# Reading the interface of a minibinder for a GNAT acetyltransferase

The starting design is a 67-residue helical minibinder that lays its first and third helices against a GNAT family N-acetyltransferase from Actinomycetes. All structures and binding outcomes here are computed, and none has been measured.

Target: MRQRVRLVHPAGTPCPDEQHGSPRWIVEDGRILGGIALRHKFDDDIGQIGYGVRPSARRRGLAGWALGEMLKEAREALDLDRVLIPCLADNAASARTIERNGGFLECIRDTEYGPVRRYWITLDR

Starting binder: MSDEDEDYDAQSKFDLLFSKLEFLAKNKKKLKEIIKEFESLAKSHPDSPVVQAHGKVYKEIAEEYLK

Here is the predicted structure of the unmutated complex.
Amino acid sequence: MRQRVRLVHPAGTPCPDEQHGSPRWIVEDGRILGGIALRHKFDDDIGQIGYGVRPSARRRGLAGWALGEMLKEAREALDLDRVLIPCLADNAASARTIERNGGFLECIRDTEYGPVRRYWITLDR
Amino acid sequence: MSDEDEDYDAQSKFDLLFSKLEFLAKNKKKLKEIIKEFESLAKSHPDSPVVQAHGKVYKEIAEEYLK
């Protein structure tokens, strides 16, 4: 990834409260291309890490890179053995992104969003 | 609740709604509902630069999912 793409604290946000989460924006040349957040509250359906990249900025490896950076933060900052990251069962791009970052498929579960792949990523600390 | 606590609560709601976009990417009806929720949350905090910035960014991204 070229150094022009950065994860930044959202503009206009006071210092993040560690009790609420760790949101970051994916920024290139002042343009916000997407976001990623580590949620400190566990959510069984949408997990602990969620991300989205503008359709116009996809297929550049941005989601995979952002997930990798967030996992480094989680390993250093949190006393957790693993994190839950689900994706829609038919979202092959997200599934590949999670698996490339060490995701282990637990199961496919029906949710209000449709079938969802549930992935766990082990934090090596 | 203090003004800082309200901003953090609003930020958490924005982040939760944003996290749902990838799960709703092919559901135009629900995407439009999420965009309205971004707008509503911003309207309820008219004097918060934090909430306004989040609302603007997340709405723009969600609208791109519709295109």
């Amino acid at each position: 990834m070229r150094q022009r793409v950065r994860l930044v604290h959202p503009a206009g946000t006071p210092c993040p409260d560690e009790q609420h989460g760790s949101p970051r924006w994916i920024v290139e040349d002042g343009r916000i291309l997407g976001g990623i957040a580590l949620r400190h509250k566990f959510d069984d359906d949408i997990g602990q890490i969620g991300y989205g990249v503008r359709p116009s900025a996809r297929r550049r490896g941005l989601a995979g890179w952002a997930l990798g950076e967030m996992l480094k933060e989680a390993r250093e900052a949190l006393d957790l053995d693993r994190v839950l990251i689900p994706c829609l069962a038919d979202n092959a791009a997200s599934a590949r992104t999670i698996e490339r970052n060490g995701g282990f498929l637990e199961c496919i579960r029906d949710t209000e969003y449709g079938p969802v792949r549930r992935y766990w990523i082990t934090l090596d600390r | 609740m203090s003004d800082e606590d309200e901003d953090y609560d609003a930020q958490s709601k924005f982040d939760l709604l944003f996290s749902k976009l990838e799960f709703l990417a092919k559901n135009k009806k629900k995407l439009k509902e999420i965009i309205k929720e971004f707008e509503s949350l911003a309207k309820s905090h008219p004097d918060s630069p934090v909430v306004q910035a989040h609302g603007k960014v997340y709405k723009e991204i969600a609208e791109e999912y519709l295109k």

On helix 1, binder F18 rests on target G35 and G52, while binder F23 sits among target I46, P86, C87, L88, Y113 and V116. On helix 3, binder H54, V57 and Y58 surround target W25, and binder E60, I61, E64 and Y65 face the target loop from R54 to R58.

Each variant is built on and compared with the template, meaning the best design so far. Mutations always refer to the binder.

## Along helix 1

The likely effect of Y8Q/E22N is that binding gets stronger. Binder position 8 moves from target C15 and H20 to P14. Position 22 trades a salt bridge with target R58 for a hydrogen bond to the backbone of target Y51, which a short amide may be well placed to reach. Binder D15 also picks up target A37, and binder F18 picks up target Y51. Neither mutation can be credited alone, and both enter the template.

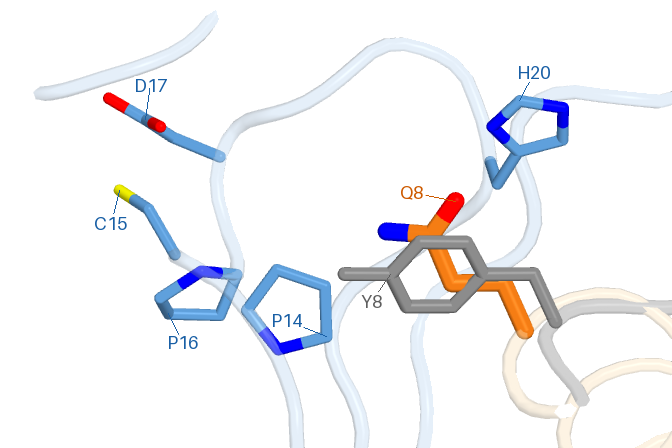
Y8Q beside target P14, C15 and H20, with the old side chain gray, the new one orange and target residues blue. The close-ups each come from a single predicted structure, whose polar contacts are dashed; a bond that most other predictions lack is treated as absent in the text.

## Helix 3 and its neighbours

The L24N/Y58F/Y65A variant should bind far less tightly than the template. It cannot be placed on the target with confidence, so only the old contacts offer clues. Binder L24 lay against target Y113, and the binder tyrosines at 58 and 65 hydrogen bonded to target W25 and R58, respectively. Removing both hydroxyls along with a hydrophobic contact plausibly costs too much.

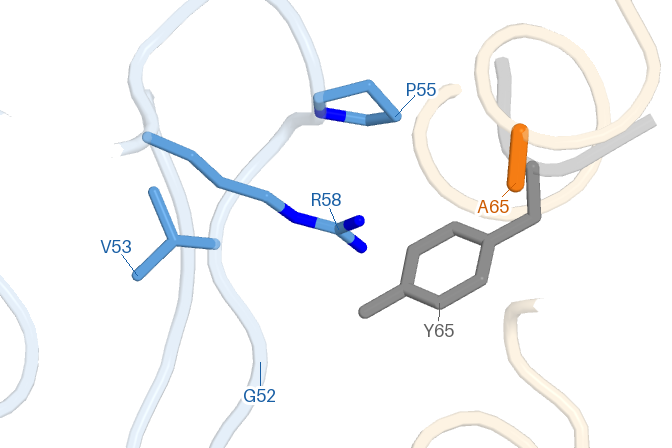
Y65A with target G52, V53, P55 and R58.

With V57T/Y58Q/E64Q, predicted binding goes down sharply, and again no reliable bound structure emerges. Binder V57 and Y58, both next to target W25, become more polar, and position 64 loses the charge that paired with target R54. Any of these could be responsible.

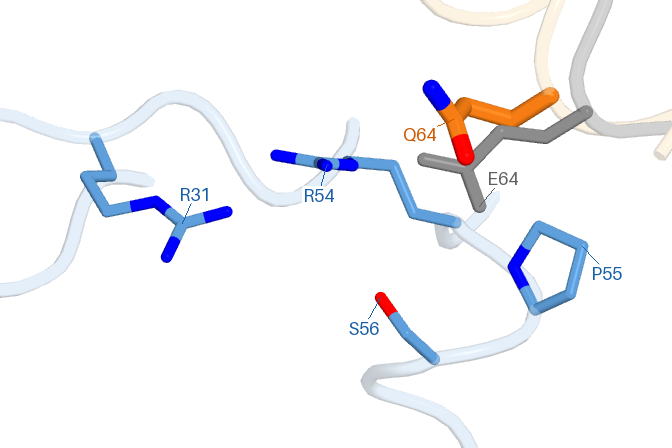
E64Q with target R31, R54, P55 and S56.

D15E/I61E/E64L is likely a much poorer binder than the template. Its placement is uncertain too. Binder D15 touched target A37, binder I61 covered target G34 and R54, and binder E64 made a salt bridge to that arginine. Putting a charge at a nonpolar contact and a leucine at a polar one may mismatch both.

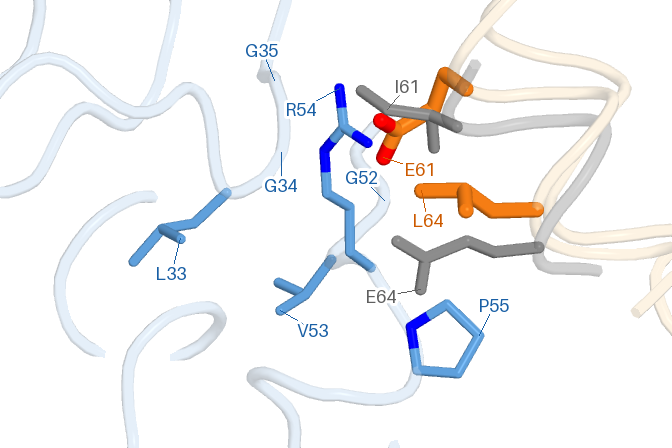
E64L and I61E with target G34, G35, R54 and P55.

A53V/Y65E is expected to weaken the complex greatly. Binder position 53 only grazes target W25 with either side chain. Binder E65 stays against target P55 and forms a salt bridge with target R58, yet binder D15, K20 and V50 lose their contacts with target A37, I46 and G12. The local changes do not explain these scattered losses.

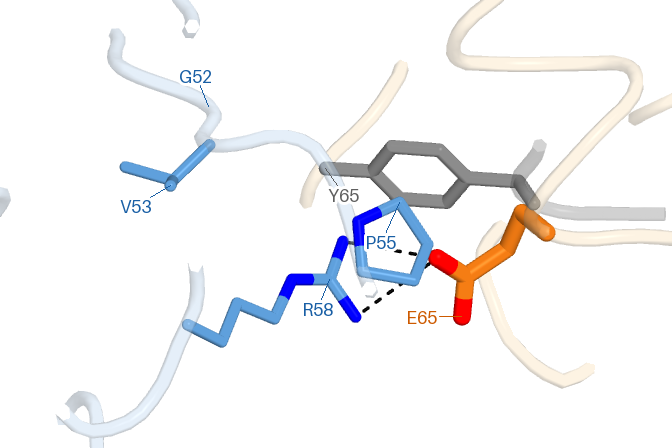
Y65E with target G52, V53, P55 and R58.

K20Y/V57F is predicted to be a far weaker binder than the template. Both larger residues keep their partners, target I46 for position 20 and target W25 and I32 for position 57, while binder D15 loses target A37. Extra bulk might disturb the fit, but the contacts say little about so large a drop.

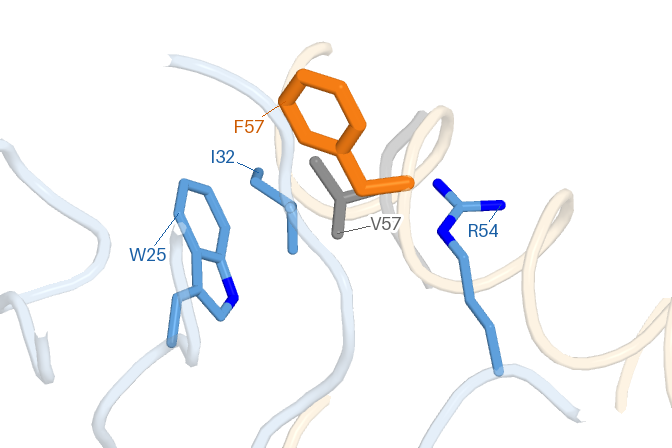
V57F with target W25, I32 and R54.

The likely effect of F18V/Y65L is that binding gets much weaker, with no dependable docking position. Binder F18 lay across target G35, Y51 and G52. Glycines leave backbone exposed for a flat ring to cover, and valine probably cannot span that surface. Leucine at 65 also has no way to hydrogen bond with target R58, so the blame cannot be assigned.

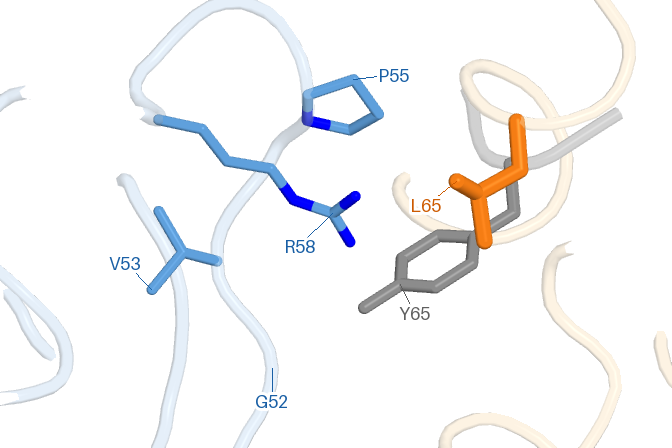
Y65L with target G52, V53, P55 and R58.

The Y58L/E60T/E64R variant should bind far less tightly than the template, and its bound arrangement is unresolved. It removes the tyrosine that hydrogen bonded to target W25 and both glutamates that paired with target R54. A new arginine next to that target arginine could add repulsion.

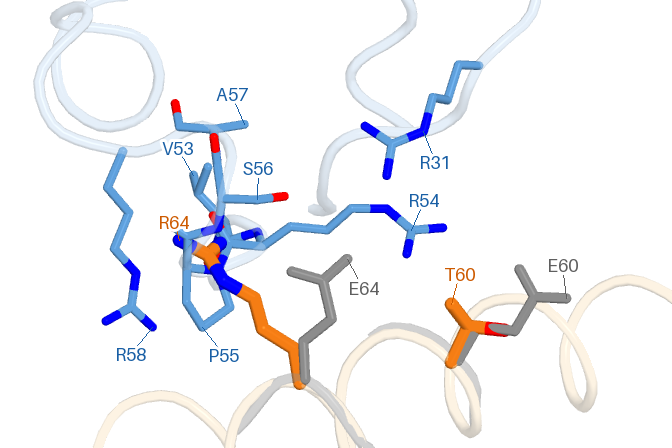
E64R and E60T, with the variant laid onto the earlier design's pose, near target R31, R54, P55 and S56.

## Facing the target's R54 loop and W25

With E60S, predicted binding goes up. The glutamate's salt bridge to target R54 gives way to hydrogen bonds with the same residue, including a backbone one. A short polar side chain may let the arginine settle closer to the helix, and exposed salt bridges often contribute little anyway. E60S joins the template.

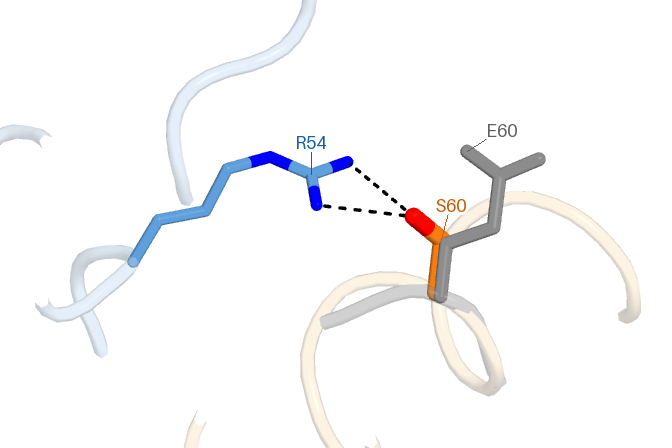
E60S with target R54.

Y65W is likely a poorer binder than the template. The tyrosine touched target P55 and hydrogen bonded to target R58. Tryptophan spreads over target G52, P55 and R58 but loses that bond, and the added coverage apparently does not make up for it.

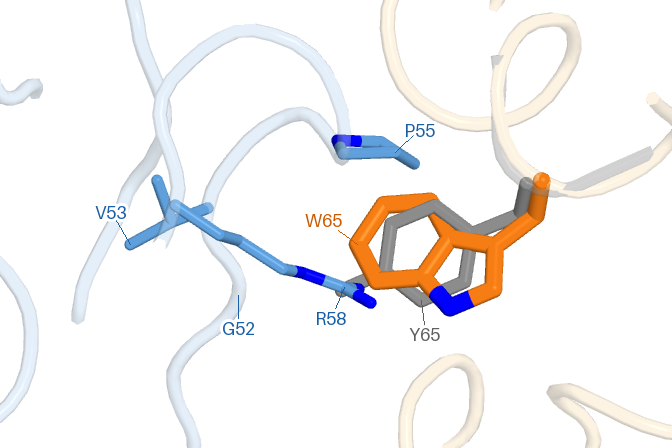
Y65W with target G52, V53, P55 and R58.

Y58V is expected to weaken the complex greatly. The tyrosine both leaned on target W25 and hydrogen bonded to it, whereas valine makes no lasting target contact. Helix 1 changes too: binder F18 gains target W25 and loses Y51, while binder Q11 and D15 lose target P23 and A37. This single mutation suggests that binder Y58 helps seat the whole interface. It also fits the earlier large drops with F, Q and L here, although those came with other mutations.

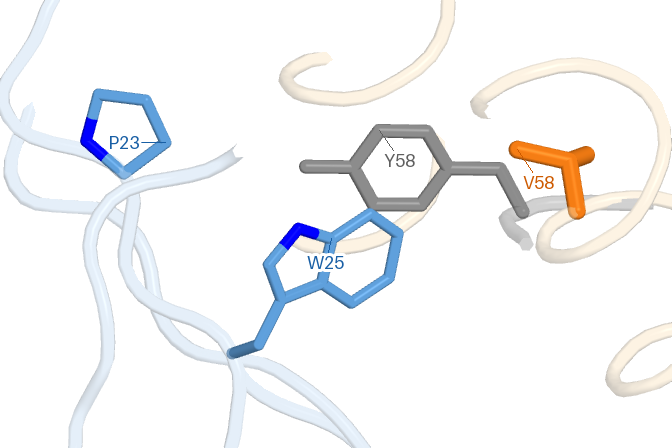
Y58V with target P23 and W25.

## The hydrophobic pocket and surrounding contacts

F23L/Y65E is predicted to be a weaker binder than the template. Leucine still reaches target P86, C87 and Y113 but not I46, L88 or V116, so it seems to underfill the pocket. Binder E65 pairs with target R58 but leaves P55, and binder S19 and K20 lose target R39 and I46. Either mutation could contribute.

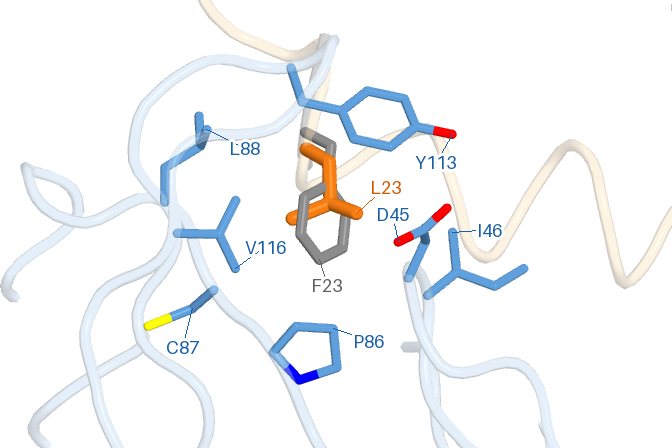
F23L with target I46, P86, C87, L88, Y113 and V116.

The likely effect of Y65H is that binding gets weaker. Histidine keeps the contact with target P55 but drops the hydrogen bond to target R58, perhaps because it is too short. That bond cannot be the whole story, since glutamate also engages the arginine and both variants carrying it fare worse. Tyrosine's combination of ring and hydroxyl may be what fits.

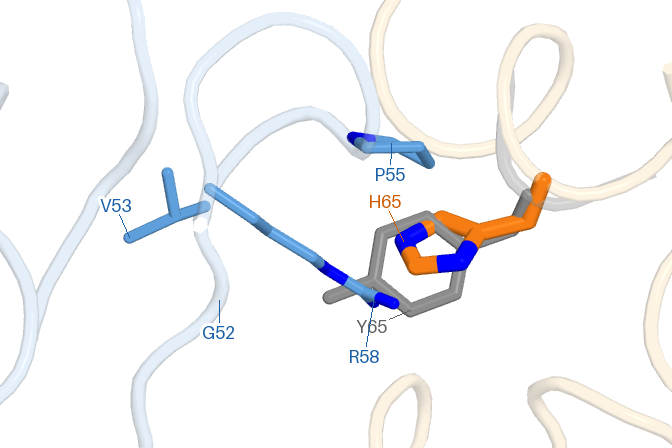
Y65H with target G52, V53, P55 and R58.

The H54R variant should bind less tightly than the template. Both side chains lie against target P10 and W25, so the contacts do not account for the difference. A compact ring may simply suit this spot better than a long, charged chain.

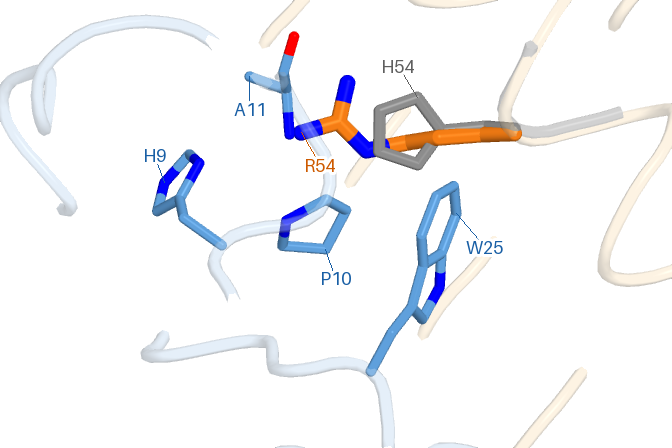
H54R with target H9, P10, A11 and W25.

With N22M, predicted binding goes down. Methionine touches target G52 but gives up the hydrogen bond to the backbone of target Y51. Binder Y65 gains a bond to the backbone of target V53, while binder K20 loses target I46. The result suggests that the asparagine's backbone bond is worth more than a nonpolar contact here.

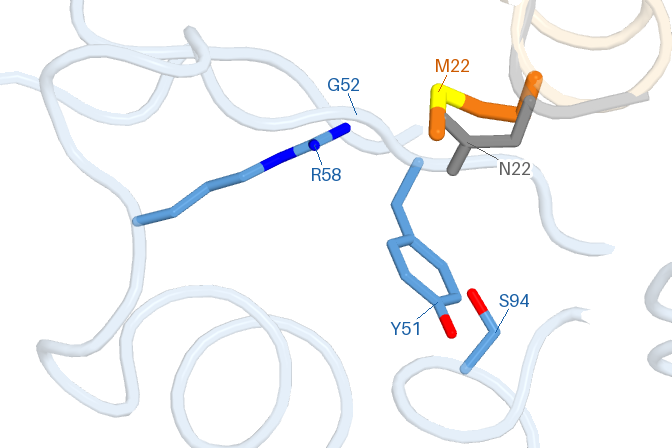
N22M with target Y51, G52, R58 and S94.

## The edges of the interface

D9G/V50A/E64D is likely a better binder than the template. Binder position 9 has no stable target contact before or after, while alanine at 50 touches target G12, which the template's valine does not. Aspartate at 64 keeps the salt bridge to target R54 and the contact with P55, though it loses the hydrogen bonds to target S56. Binder S12 and D15 gain target H20 and R39. Smaller side chains may allow a closer approach, but no mutation is isolated, and all three carry forward.

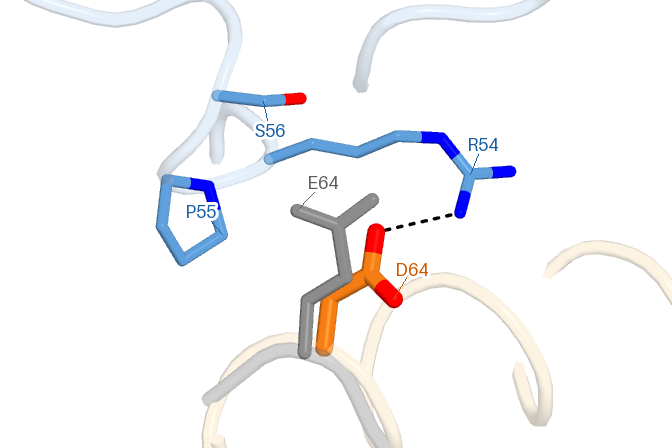
E64D with target R54, P55 and S56.

On this template, Y65W is expected to weaken the complex. Tryptophan swaps the hydrogen bond with target R58 for contact with target G52. Binder D64 gains packing against target R54, while binder I61 loses it. As before, the bigger ring seems a poor trade for the hydroxyl.

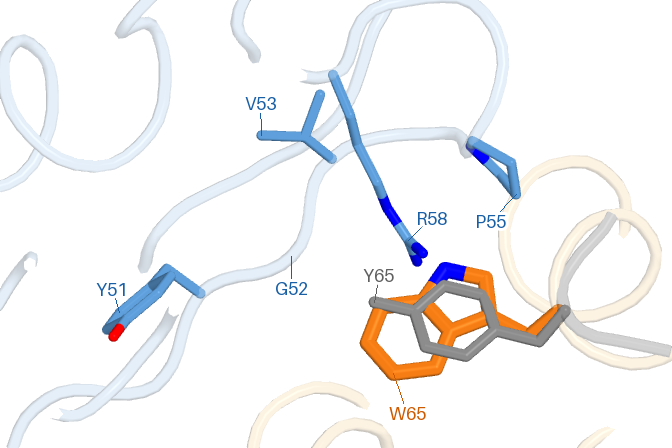
Y65W with target Y51, G52, V53, P55 and R58.

## What this target wants

The best design carries Y8Q/D9G/E22N/V50A/E60S/E64D. It is predicted to bind far better than the starting design, and its interface is modelled with confidence.

Best binder: MSDEDEDQGAQSKFDLLFSKLNFLAKNKKKLKEIIKEFESLAKSHPDSPAVQAHGKVYKSIAEDYLK

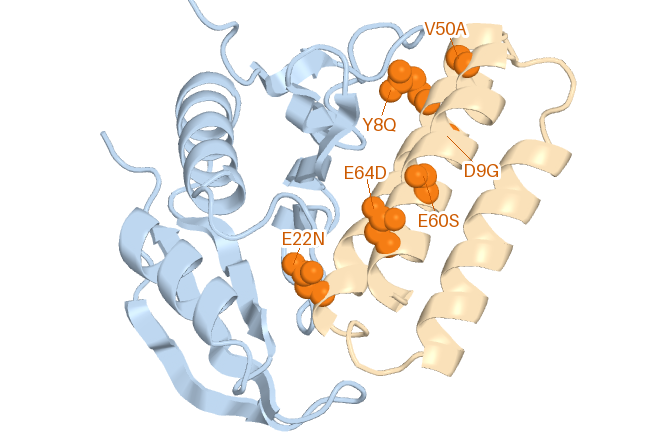
The whole final complex, with the target pale blue, the binder pale orange and side chains that differ from the start as orange spheres.

The predictions favor an interface carried by the binder's aromatic residues. The clearest cases are Y58 against target W25 and Y65 reaching target R58, with H54 preferred over arginine beside target P10 and W25. Binder F18 over the target's glycines and F23 in its hydrophobic pocket also look important, though they were changed only in combinations. The same caveat applies to the aliphatic V57 and I61.

Around these, the predictions favor short polar side chains: N22 for the backbone of target Y51, and S60 and an acidic residue at 64 for target R54. They disfavor shrinking the aromatic anchors, replacing either helix 3 tyrosine, or giving up a well-placed hydrogen bond for extra bulk.